# Fitting a minibinder to a sheet and its arginine-rich loops

A phenylalanine sits on one of the target's loops, with arginines nearby and a largely hydrophobic stretch of sheet beside it. This site belongs to the Biogenesis factor required for ATP synthase 1-like C-terminal domain-containing protein of Rhodosorus marinus.

Target sequence: MAFVSLISGFAGSHAGRYGCRATVRGLRSAGVVCMVQASSESSTRYTKEDQWDGLCRNAGIWEGNQASYDKDGIEKKRVGSSVYIHTSGEREDGKPGPSDVWVHLLREGSQRYSQVYFSRDNFFARGMFMSPFGDMDSGFRTAVRENGTIIEQVISMDGEDDKCVGRVRIVHKGARNEEGFSTWIVFRERRSPQALPEYNSQIPQSREHPVEIRETNNPWDLNTKSEGSTFEQLRGSWKGVKHTIGAKDSTMRKSEYSFDVSYTDGKMDVNYLLHHETETLRLKGERMTDNMIRFSNGGELRDLGGGVTVLSPPTIPESGNLVVEMAWVLGNTRKRVVRSYKDGEWVSSGYSIETRV

Starting minibinder: MSVDGFVIANYLEDLGFRLYPDPDDPNAVWVIVNLTASGMSAEKVIKIVEDPFKDFDYKVDEENIEEYEKDGHKFLKVRFILV

The two are predicted to dock like this:
């Protein structure tokens, strides 16, 4: 169960291996059929240095807002927020990139900064995955702590007019009890055209006055309800590419797939087509609340507005077999980030890019 | 604050604990707790707080565990450092 995601994880070959067969299409051989199927799944080297480079490319100022959401999709406390991502420790001898990254989180009305530090030497060991495009997840390496778990996921996407880079960050908060995941903190951010201020390791850890954050234009402002629900936006035909990397791996696996979504009378059917296969994977979902669809395998898909969804199990299992997903649909593009645990240990992360057909 | 501070901070914030970065060491983090208000002993607090830190190879800096009083309340101040 922990290796199977409702929508993202099993369109590939990892669980549903099907034998190669000779077919009637000219040249018939098991080798030819196997080569075609194998060519739909590929792998490339993707090291911790590649992930570090991805993190460093996010340098800059990100501006937007944060809000928390409960299981019913009720927004609580919404404030302005900013993120400053600085790099330092330059490499002038021809070697790649800086050696240090500092992340400063500012929140409207707070007298404190939150500050996060990454060094090149310790980045990979910290339970974090970073895509080439700034998609990310992070969390505990051991899925379940005494009081539950925390998983952060980020999707980056170009906005309208090709001049904006937007992103959504979600903190999934899960408890060990029957509630499971019940709170999501959602940050909706746009890259600022403003230059980073000079890096200063003495940036105040506390202030006499609340931090002031300038209002920013956020093209995916959640207060606008002019669009239909995210579930309605998912209808139609899609093609996608999933990229998966193991937690201790330097190889990223790539799998192609397509799927169709129908959504009528509170029922959602998702039909995956595994390319070069004759079988489909069908997931049947039923809307249980205004913002949640429960699928036949127990997964719960929640609409957090603005095209943003999360997919989680109903509870955090004692086994520690856990799969958590974030997705974001904007126009004809949808992206997903998936984090997977087996037997309590982080085993893989991945991202998908999906395009409406 | 250190590498996984955001994850650890969110976890501990739900339990009523706050993290404070060490101004001199980016791989070190402090926790300051009002023992009087929480009703917990220093030993119990450390055991709760260290759990998420252990996942990321931090440990308690045994030479930087301090209890003090302020405004009639007893406080614990403890440092965690990346090993």
């Amino acid at each position: 169960m922990a290796f199977v995601s409702l929508i993202s994880g099993f369109a590939g070959s990892h669980a549903g291996r099907y034998g190669c067969r000779a077919t009637v299409r000219g040249l018939r051989s098991a080798g030819v059929v196997c080569m075609v199927q194998a060519s739909s799944e590929s792998s490339t080297r993707y090291t911790k240095e590649d992930q570090w480079d991805g993190l460093c490319r996010n340098a800059g100022i990100w501006e937007g807002n944060q809000a928390s959401y409960d299981k019913d999709g009720i927004e609580k406390k919404r404030v302005g927020s900013s993120v400053y991502i600085h790099t330092s420790g330059e490499r002038e001898d021809g070697k790649p990139g800086p050696s240090d990254v500092w992340v400063h989180l500012l929140r409207e009305g707070s007298q404190r900064y939150s500050q996060v530090y990454f060094s090149r030497d310790n980045f990979f060991a910290r339970g974090m995955f970073m895509s080439p495009f700034g998609d990310m997840d992070s969390g505990f390496r051991t899925a379940v702590r005494e009081n539950g778990t925390i998983i952060e996921q980020v999707i980056s996407m170009d906005g309208e007019d090709d001049k904006c880079v937007g992103r959504v960050r979600i903190v999934h908060k899960g408890a060990r009890n029957e509630e499971g995941f019940s709170t999501w903190i959602v940050f909706r951010e746009r890259r600022s055209p403003q230059a980073l201020p000079e890096y200063n390791s003495q940036i105040p850890q506390s202030r006499e006055h609340p931090v002031e954050i300038r209002e920013t234009n956020n093209p995916w402002d959640l207060n606008t309800k002019s669009e239909g629900s995210t579930f309605e936006q998912l209808r139609g035909s899609w093609k996608g590419v999933k990229h998966t990397i193991g937690a201790k791996d330097s190889t990223m696996r790539k799998s192609e797939y397509s799927f169709d979504v129908s959504y009528t009378d509170g029922k959602m059917d998702v039909n995956y087509l595994l390319h070069h296969e004759t079988e489909t994977l069908r997931l049947k979902g039923e809307r249980m609340t205004d913002n949640m669809i429960r699928f036949s395998n127990g997964g719960e898909l929640r609409d957090l507005g603005g095209g943003v969804t999360v997919l989680s199990p109903p509870t955090i299992p004692e086994s520690g077999n856990l799969v958590v997903e974030m997705a974001w649909v904007l126009g004809n593009t949808r992206k997903r980030v998936v984090r997977s645990y087996k037997d309590g240990e982080w085993v893989s992360s991945g991202y998908s890019i999906e395009t409406r057909v | 604050m250190s590498v996984d501070g955001f994850v650890i901070a969110n976890y501990l914030e739900d339990l009523g604990f706050r993290l404070y970065p060490d101004p001199d060491d980016p791989n070190a983090v402090w926790v300051i707790v009002n023992l009087t208000a929480s009703g917990m002993s220093a030993e119990k607090v450390i055991k709760i707080v260290e759990d998420p830190f252990k996942d990321f190879d931090y440990k308690v800096d045994e030479e930087n565990i301090e209890e003090y009083e302020k405004d009639g309340h007893k406080f614990l101040k403890v440092r965690f450092i990346l090993v």

Every structure and every effect on binding described here comes from a computational prediction, not a measurement.

The binder has 83 residues, so any residue numbered above 100 is the target's. That loop phenylalanine, Phe140, initially touches Val7 and Tyr11 of the binder's first helix and Pro52, Asp55 and Phe56 of its second. Each round makes one or more replacements in the template, meaning the best design so far.

## The first helix and the surrounding loops

Round 1 combines N10H, Y11F, Y20F and D57E, and is predicted to boost binding. On the first helix, Asn10 touches only Ile150, whereas His10 also reaches Val171 and Phe187 and hydrogen-bonds to Glu152. Phe11 stays against Phe140 and Ile150 but gives up the tyrosine's hydrogen bonds to Asn147. On the first strand, position 20 moves from Arg112 to Tyr113 and Gln115, while loop residue 57 keeps its salt bridge to Arg141.

The whole binder shifts, bringing Phe6 onto Met128 and Met136. Histidine plausibly helps by offering both a flat ring and a polar nitrogen, but its share cannot be separated from the rest. All four replacements enter the template.

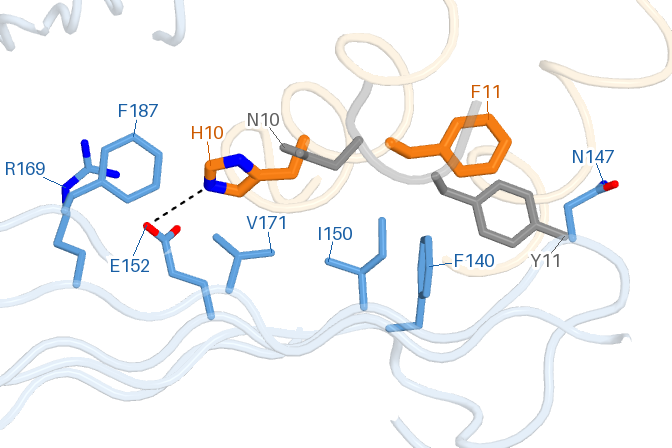
Y11F and N10H near target Phe140, Asn147, Ile150 and Glu152, with old side chains gray, new ones orange and target residues blue. These views use one predicted model apiece and draw its polar contacts as dashes; the text follows the consensus of the predictions, so the two can differ.

Round 2 tries A37E, which is predicted to diminish binding sharply. The loop alanine has no stable contact with the target, and the glutamate only grazes Arg112. So small a contact does not explain the loss. Ala37 stays.

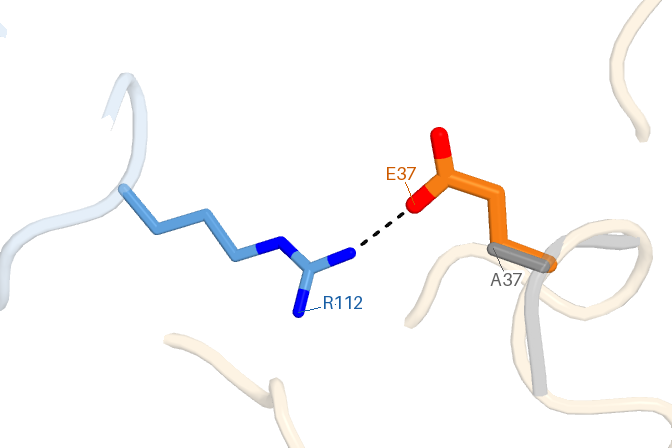
A37E beside target Arg112.

In round 3, M1I and E57Q together are predicted to diminish binding greatly. In the template, Met1 makes a backbone hydrogen bond to Asn122 and Glu57 pairs with Arg141. The variant cannot be placed reliably, so its contacts are unknown. Removing the charge that faces Arg141 is one possible cause, though the branched isoleucine may also matter. Neither replacement is kept.

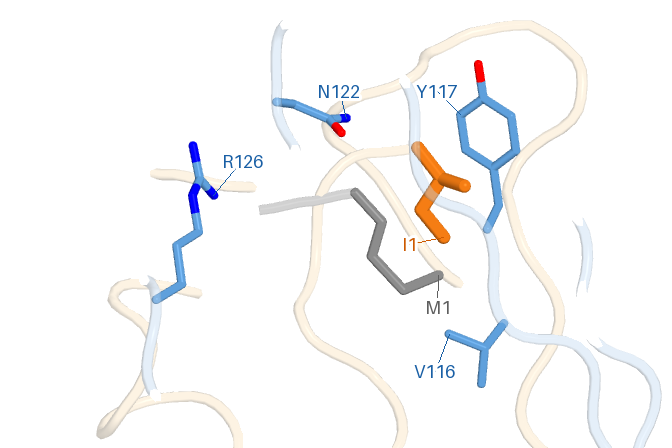
M1I with target Val116, Tyr117, Asn122 and Arg126.

## The first strand and the helical face

Round 4 makes R18Q and is predicted to boost binding. Arg18, on the first strand, lies against Arg112 and Tyr113, putting like charges close together. Gln18 still touches Arg112 and adds hydrogen bonds to the backbones of Tyr113 and Gln205. A neutral amide probably relieves repulsion while supplying useful polar contacts. Gln18 joins the template.

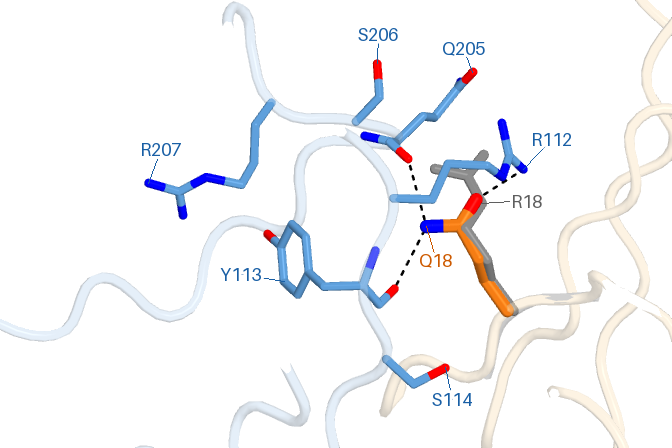
R18Q among target Arg112, Tyr113, Ser114 and Gln205.

Round 5 brings F6H, E13K, D14N and F56R, a set predicted to diminish binding severely. In the template, Phe6 nestles among Val103, Val116, Phe118, Met128 and Met136. Glu13 pairs with Arg107, Asp14 with Lys173, and Phe56 rests against Arg126, Phe140 and Arg141.

No dependable arrangement emerges for the variant. Each change looks unfavorable chemically: a more polar ring for a greasy pocket, a lost acid beside a lysine, and positive charges facing arginines. None can be singled out, and all are dropped.

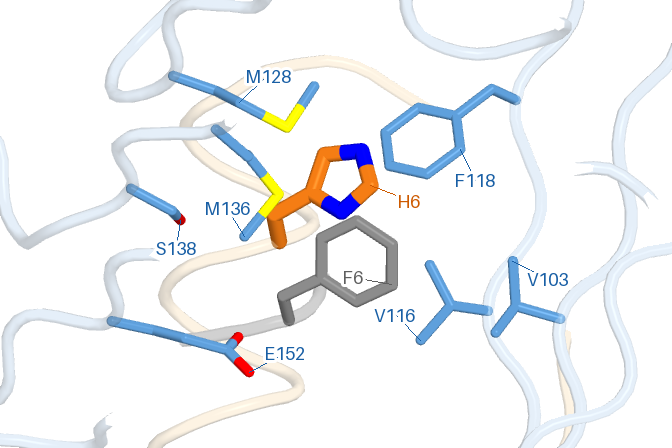
F6H, overlaid on the earlier design's pose, with target Val103, Val116, Phe118, Met128 and Met136.

Q18K, in round 6, is predicted to diminish binding steeply. It exchanges the amide that bonds to Tyr113 and Gln205 for a positive charge, and the binder's position becomes uncertain. Repulsion from Arg112 would fit glutamine's advantage over both lysine and arginine, although it does not explain why the earlier arginine still allows a defined complex. The template retains Gln18.

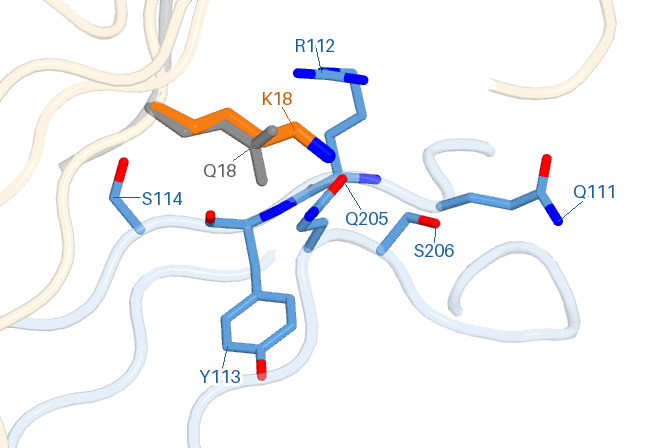
Q18K, overlaid on the earlier design's pose, near target Arg112, Tyr113 and Gln205.

## The amino terminus and neighboring loops

Round 7 combines M1Y, Q18L, P26H and E57Y, and is predicted to diminish binding by a wide margin. Met1 and Pro26 only brush the target in this template, but Gln18 makes its hydrogen bonds and Glu57 pairs with Arg126 and Arg141. Leucine cannot supply those hydrogen bonds, nor tyrosine those salt bridges. These are likely costs, though the variant has no trustworthy placement to inspect. It is set aside.

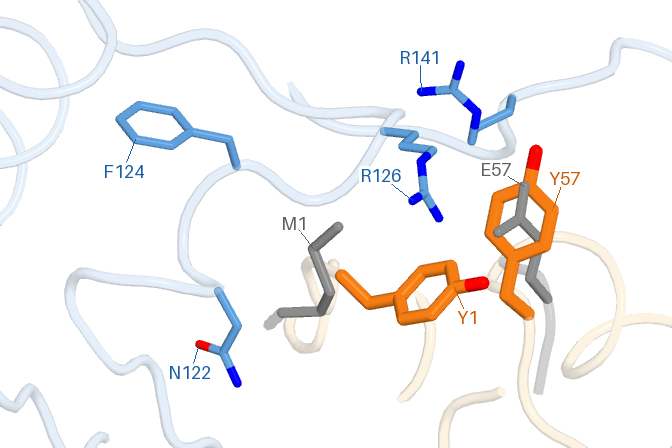
M1Y and E57Y with target Asn122, Phe124, Arg126 and Arg141.

With S2K, L15Y, N34D and E57D, round 8 is predicted to boost binding. Ser2 hydrogen-bonds to the backbone of Asn122, whereas Lys2 leans on that residue and makes a backbone hydrogen bond to Arg126. On the second strand, Asp34 forms a salt bridge with Arg112, where asparagine has no lasting contact.

Position 15 has no steady partner before or after, and Asp57, the starting residue restored, keeps the glutamate's salt bridges. The new charge pair is an appealing explanation, but it is not tested alone. All four replacements carry forward.

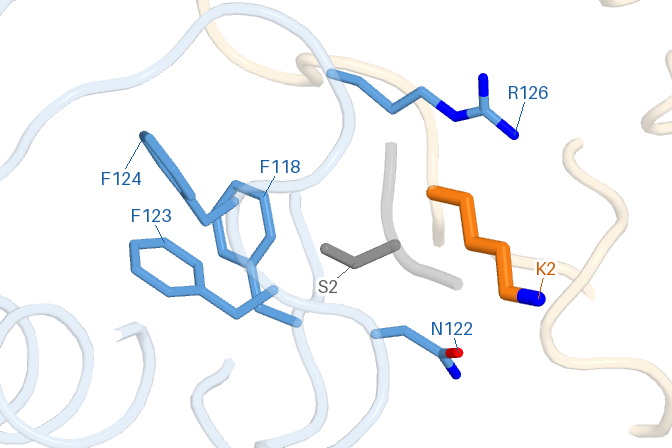
S2K near target Phe118, Asn122 and Arg126.

## Along the target's sheet

Round 9 pairs L19Q with F20W and is predicted to diminish binding. Position 19 holds Ser114 and Gln115 through its backbone, and those bonds survive. Trp20 keeps the phenylalanine's contacts with Tyr113 and Gln115 while trading Arg207 for Pro204 and Gln205. The contacts show no clear reason for the loss. Leu19 and Phe20 remain.

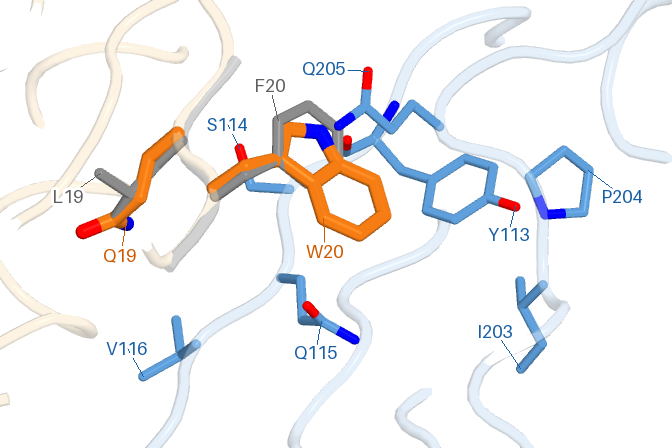
F20W and L19Q alongside target Tyr113, Ser114, Gln115, Pro204 and Gln205.

V7I and L82E, the replacements of round 10, are predicted to boost binding. Val7 sits against Ser138, Gly139, Phe140 and Ile150, and isoleucine, one carbon larger, reaches Ile151 as well. On the fifth strand, Glu82 loses the leucine's faint contact with Arg126, while Lys2 settles against that arginine. Fuller packing at position 7 seems the simplest explanation, although the glutamate may contribute. Both enter the template.

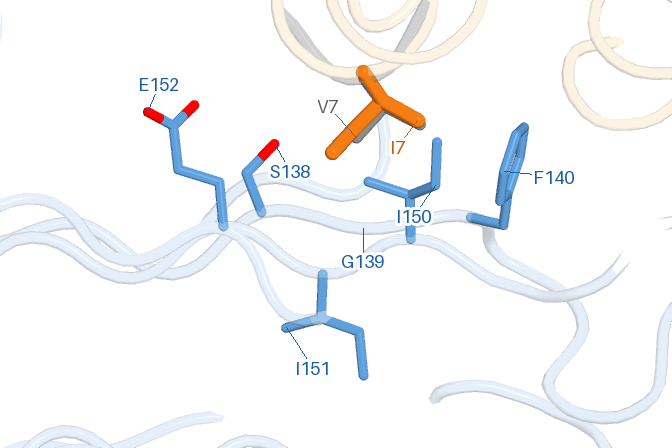
V7I against target Ser138, Gly139, Phe140, Ile150 and Ile151.

Round 11 introduces F6E, which is predicted to diminish binding. The phenylalanine's contacts with Val103, Val116, Phe118, Met128 and Met136 disappear, and the new carboxylate lies near the target's Glu152. Lost hydrophobic packing and charge repulsion probably both count, even though Phe11 regains contact with Phe140. Phe6 is retained.

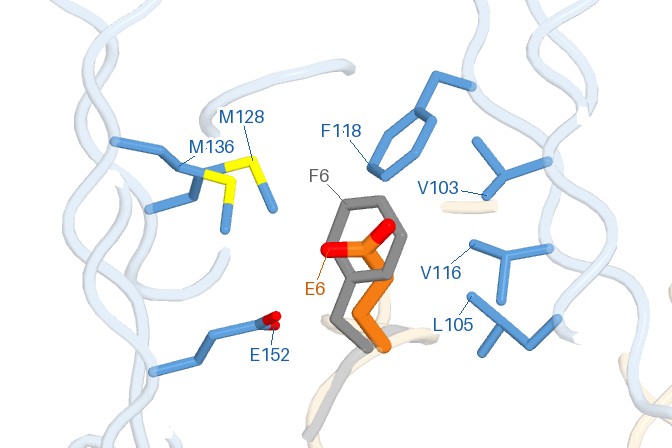
F6E among target Val103, Val116, Phe118, Met128, Met136 and Glu152.

## The rim and the two helices

In round 12, P23S is predicted to leave binding about the same. The loop proline touches Ile203, and serine has no steady partner. Contacts appear elsewhere, with Asp4 meeting Met128 and both Gln18 and Phe20 reaching Gln205. Either these compensate or the proline's contact matters little. The template keeps Pro23.

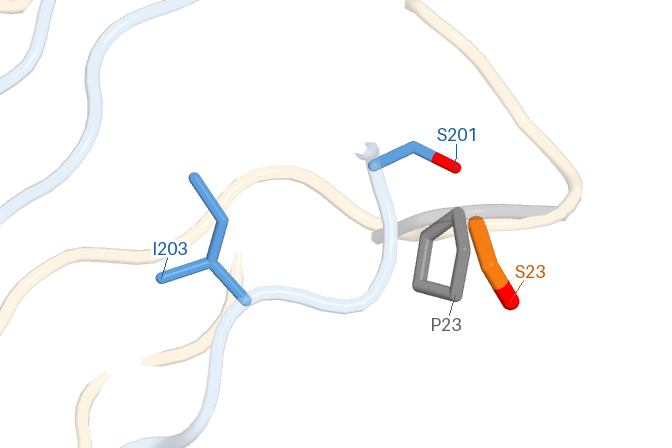
P23S near target Ser201 and Ile203.

Round 13 makes D4E, G5N, F6D and G16S, which together are predicted to diminish binding markedly. Position 4 exchanges its hydrogen bond to Ser138 for contact with Arg126. Asp6 bonds to Ser138 instead, but keeps only Phe118 of the ring's hydrophobic partners and sits near Glu152. Positions 5 and 16 make little or no contact in either form.

The binder shifts, breaking the backbone bond between Met1 and Tyr117 and drawing Ile7 off Ile151. An acid at position 6 is again a reasonable suspect, though the other replacements may add to the loss. None is adopted.

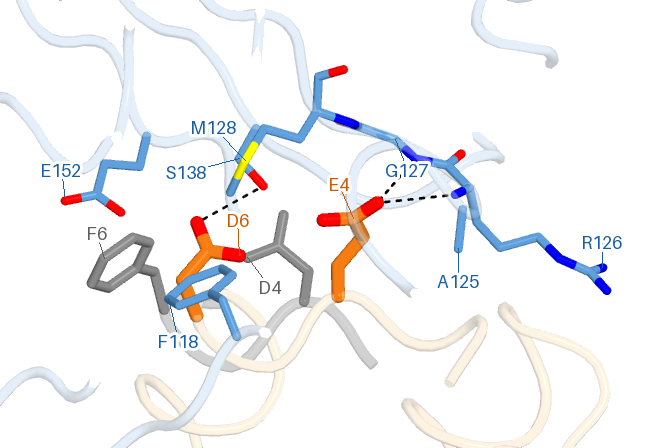
F6D and D4E with target Phe118, Arg126, Met128, Ser138 and Glu152.

D55Y, in round 14, is predicted to diminish binding strongly. From the second helix, Asp55 hydrogen-bonds to the backbone of Arg141 and to Thr142, and forms a salt bridge with Arg145. Tyrosine merely rests against Phe140 and Asn147, and the binder moves enough to pull Met1 away from Tyr117. The compact carboxylate appears to anchor this target loop in a way a bulky ring cannot. Asp55 stays.

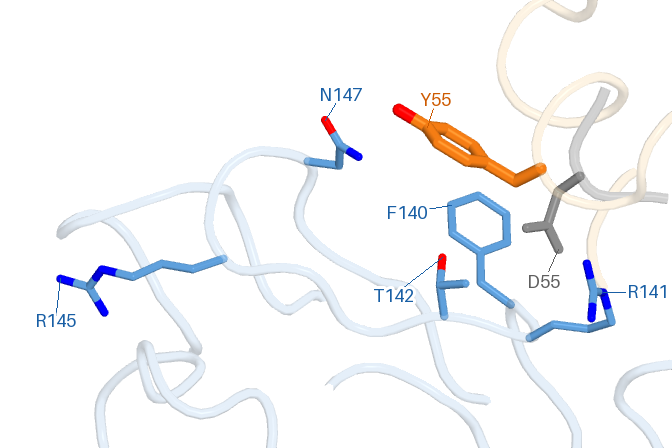
D55Y beside target Phe140, Arg141, Thr142, Arg145 and Asn147.

Round 15 couples M1Y with H10F and is predicted to diminish binding heavily. Tyr1 preserves the methionine's contacts and adds hydrogen bonds to the backbones of Gln115 and Tyr117. Phe10 touches the same residues as histidine but cannot hydrogen-bond to Glu152. Covering that acid without giving it a partner may be costly, although the effect of Tyr1 is not isolated. Both replacements are discarded.

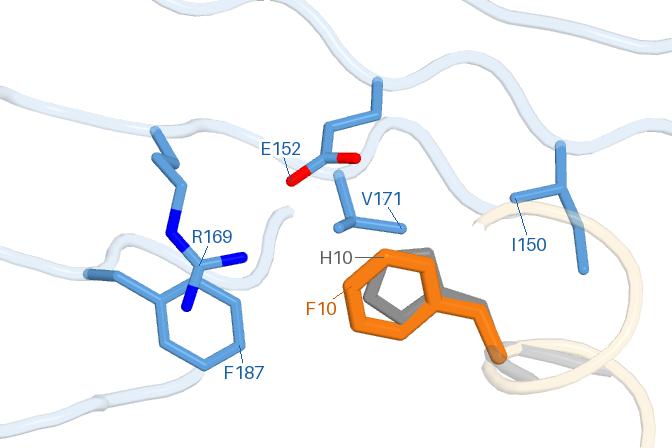
H10F among target Ile150, Glu152, Arg169, Val171 and Phe187.

## The interface as a whole

The best design is the template from round 10, which is predicted to bind far better than the start. It carries S2K, V7I, N10H, Y11F, L15Y, R18Q, Y20F, N34D and L82E.

Final sequence: MKVDGFIIAHFLEDYGFQLFPDPDDPNAVWVIVDLTASGMSAEKVIKIVEDPFKDFDYKVDEENIEEYEKDGHKFLKVRFIEV

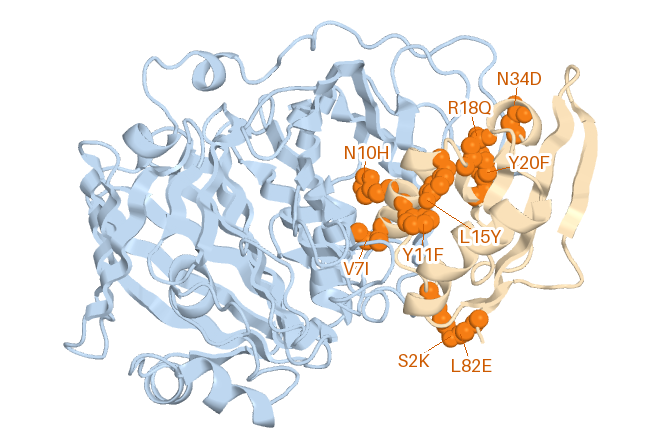
The final complex, with the target pale blue, the binder pale orange and side chains that differ from the start as orange spheres.

The predictions favor a first helix that lays hydrophobic side chains on the target's sheet: phenylalanine at binder position 6, isoleucine at 7, and at 10 a ring that can also hydrogen-bond to Glu152. Around this core they favor a neutral amide at 18 and aspartate at 55. Single replacements support the choices at 6, 18 and 55, while those at 7 and 10 rest on combined changes.

The favored design also sets acids at 13, 14 and 57 against Arg107, Lys173 and Arg141, places Phe20 by Tyr113 and Phe56 by Phe140, and pairs the backbones of residues 1 and 19 with a target strand. The modelled results argue against an acid at position 6, a positive charge beside Arg112, and larger aromatic side chains that sacrifice hydrogen bonds or salt bridges.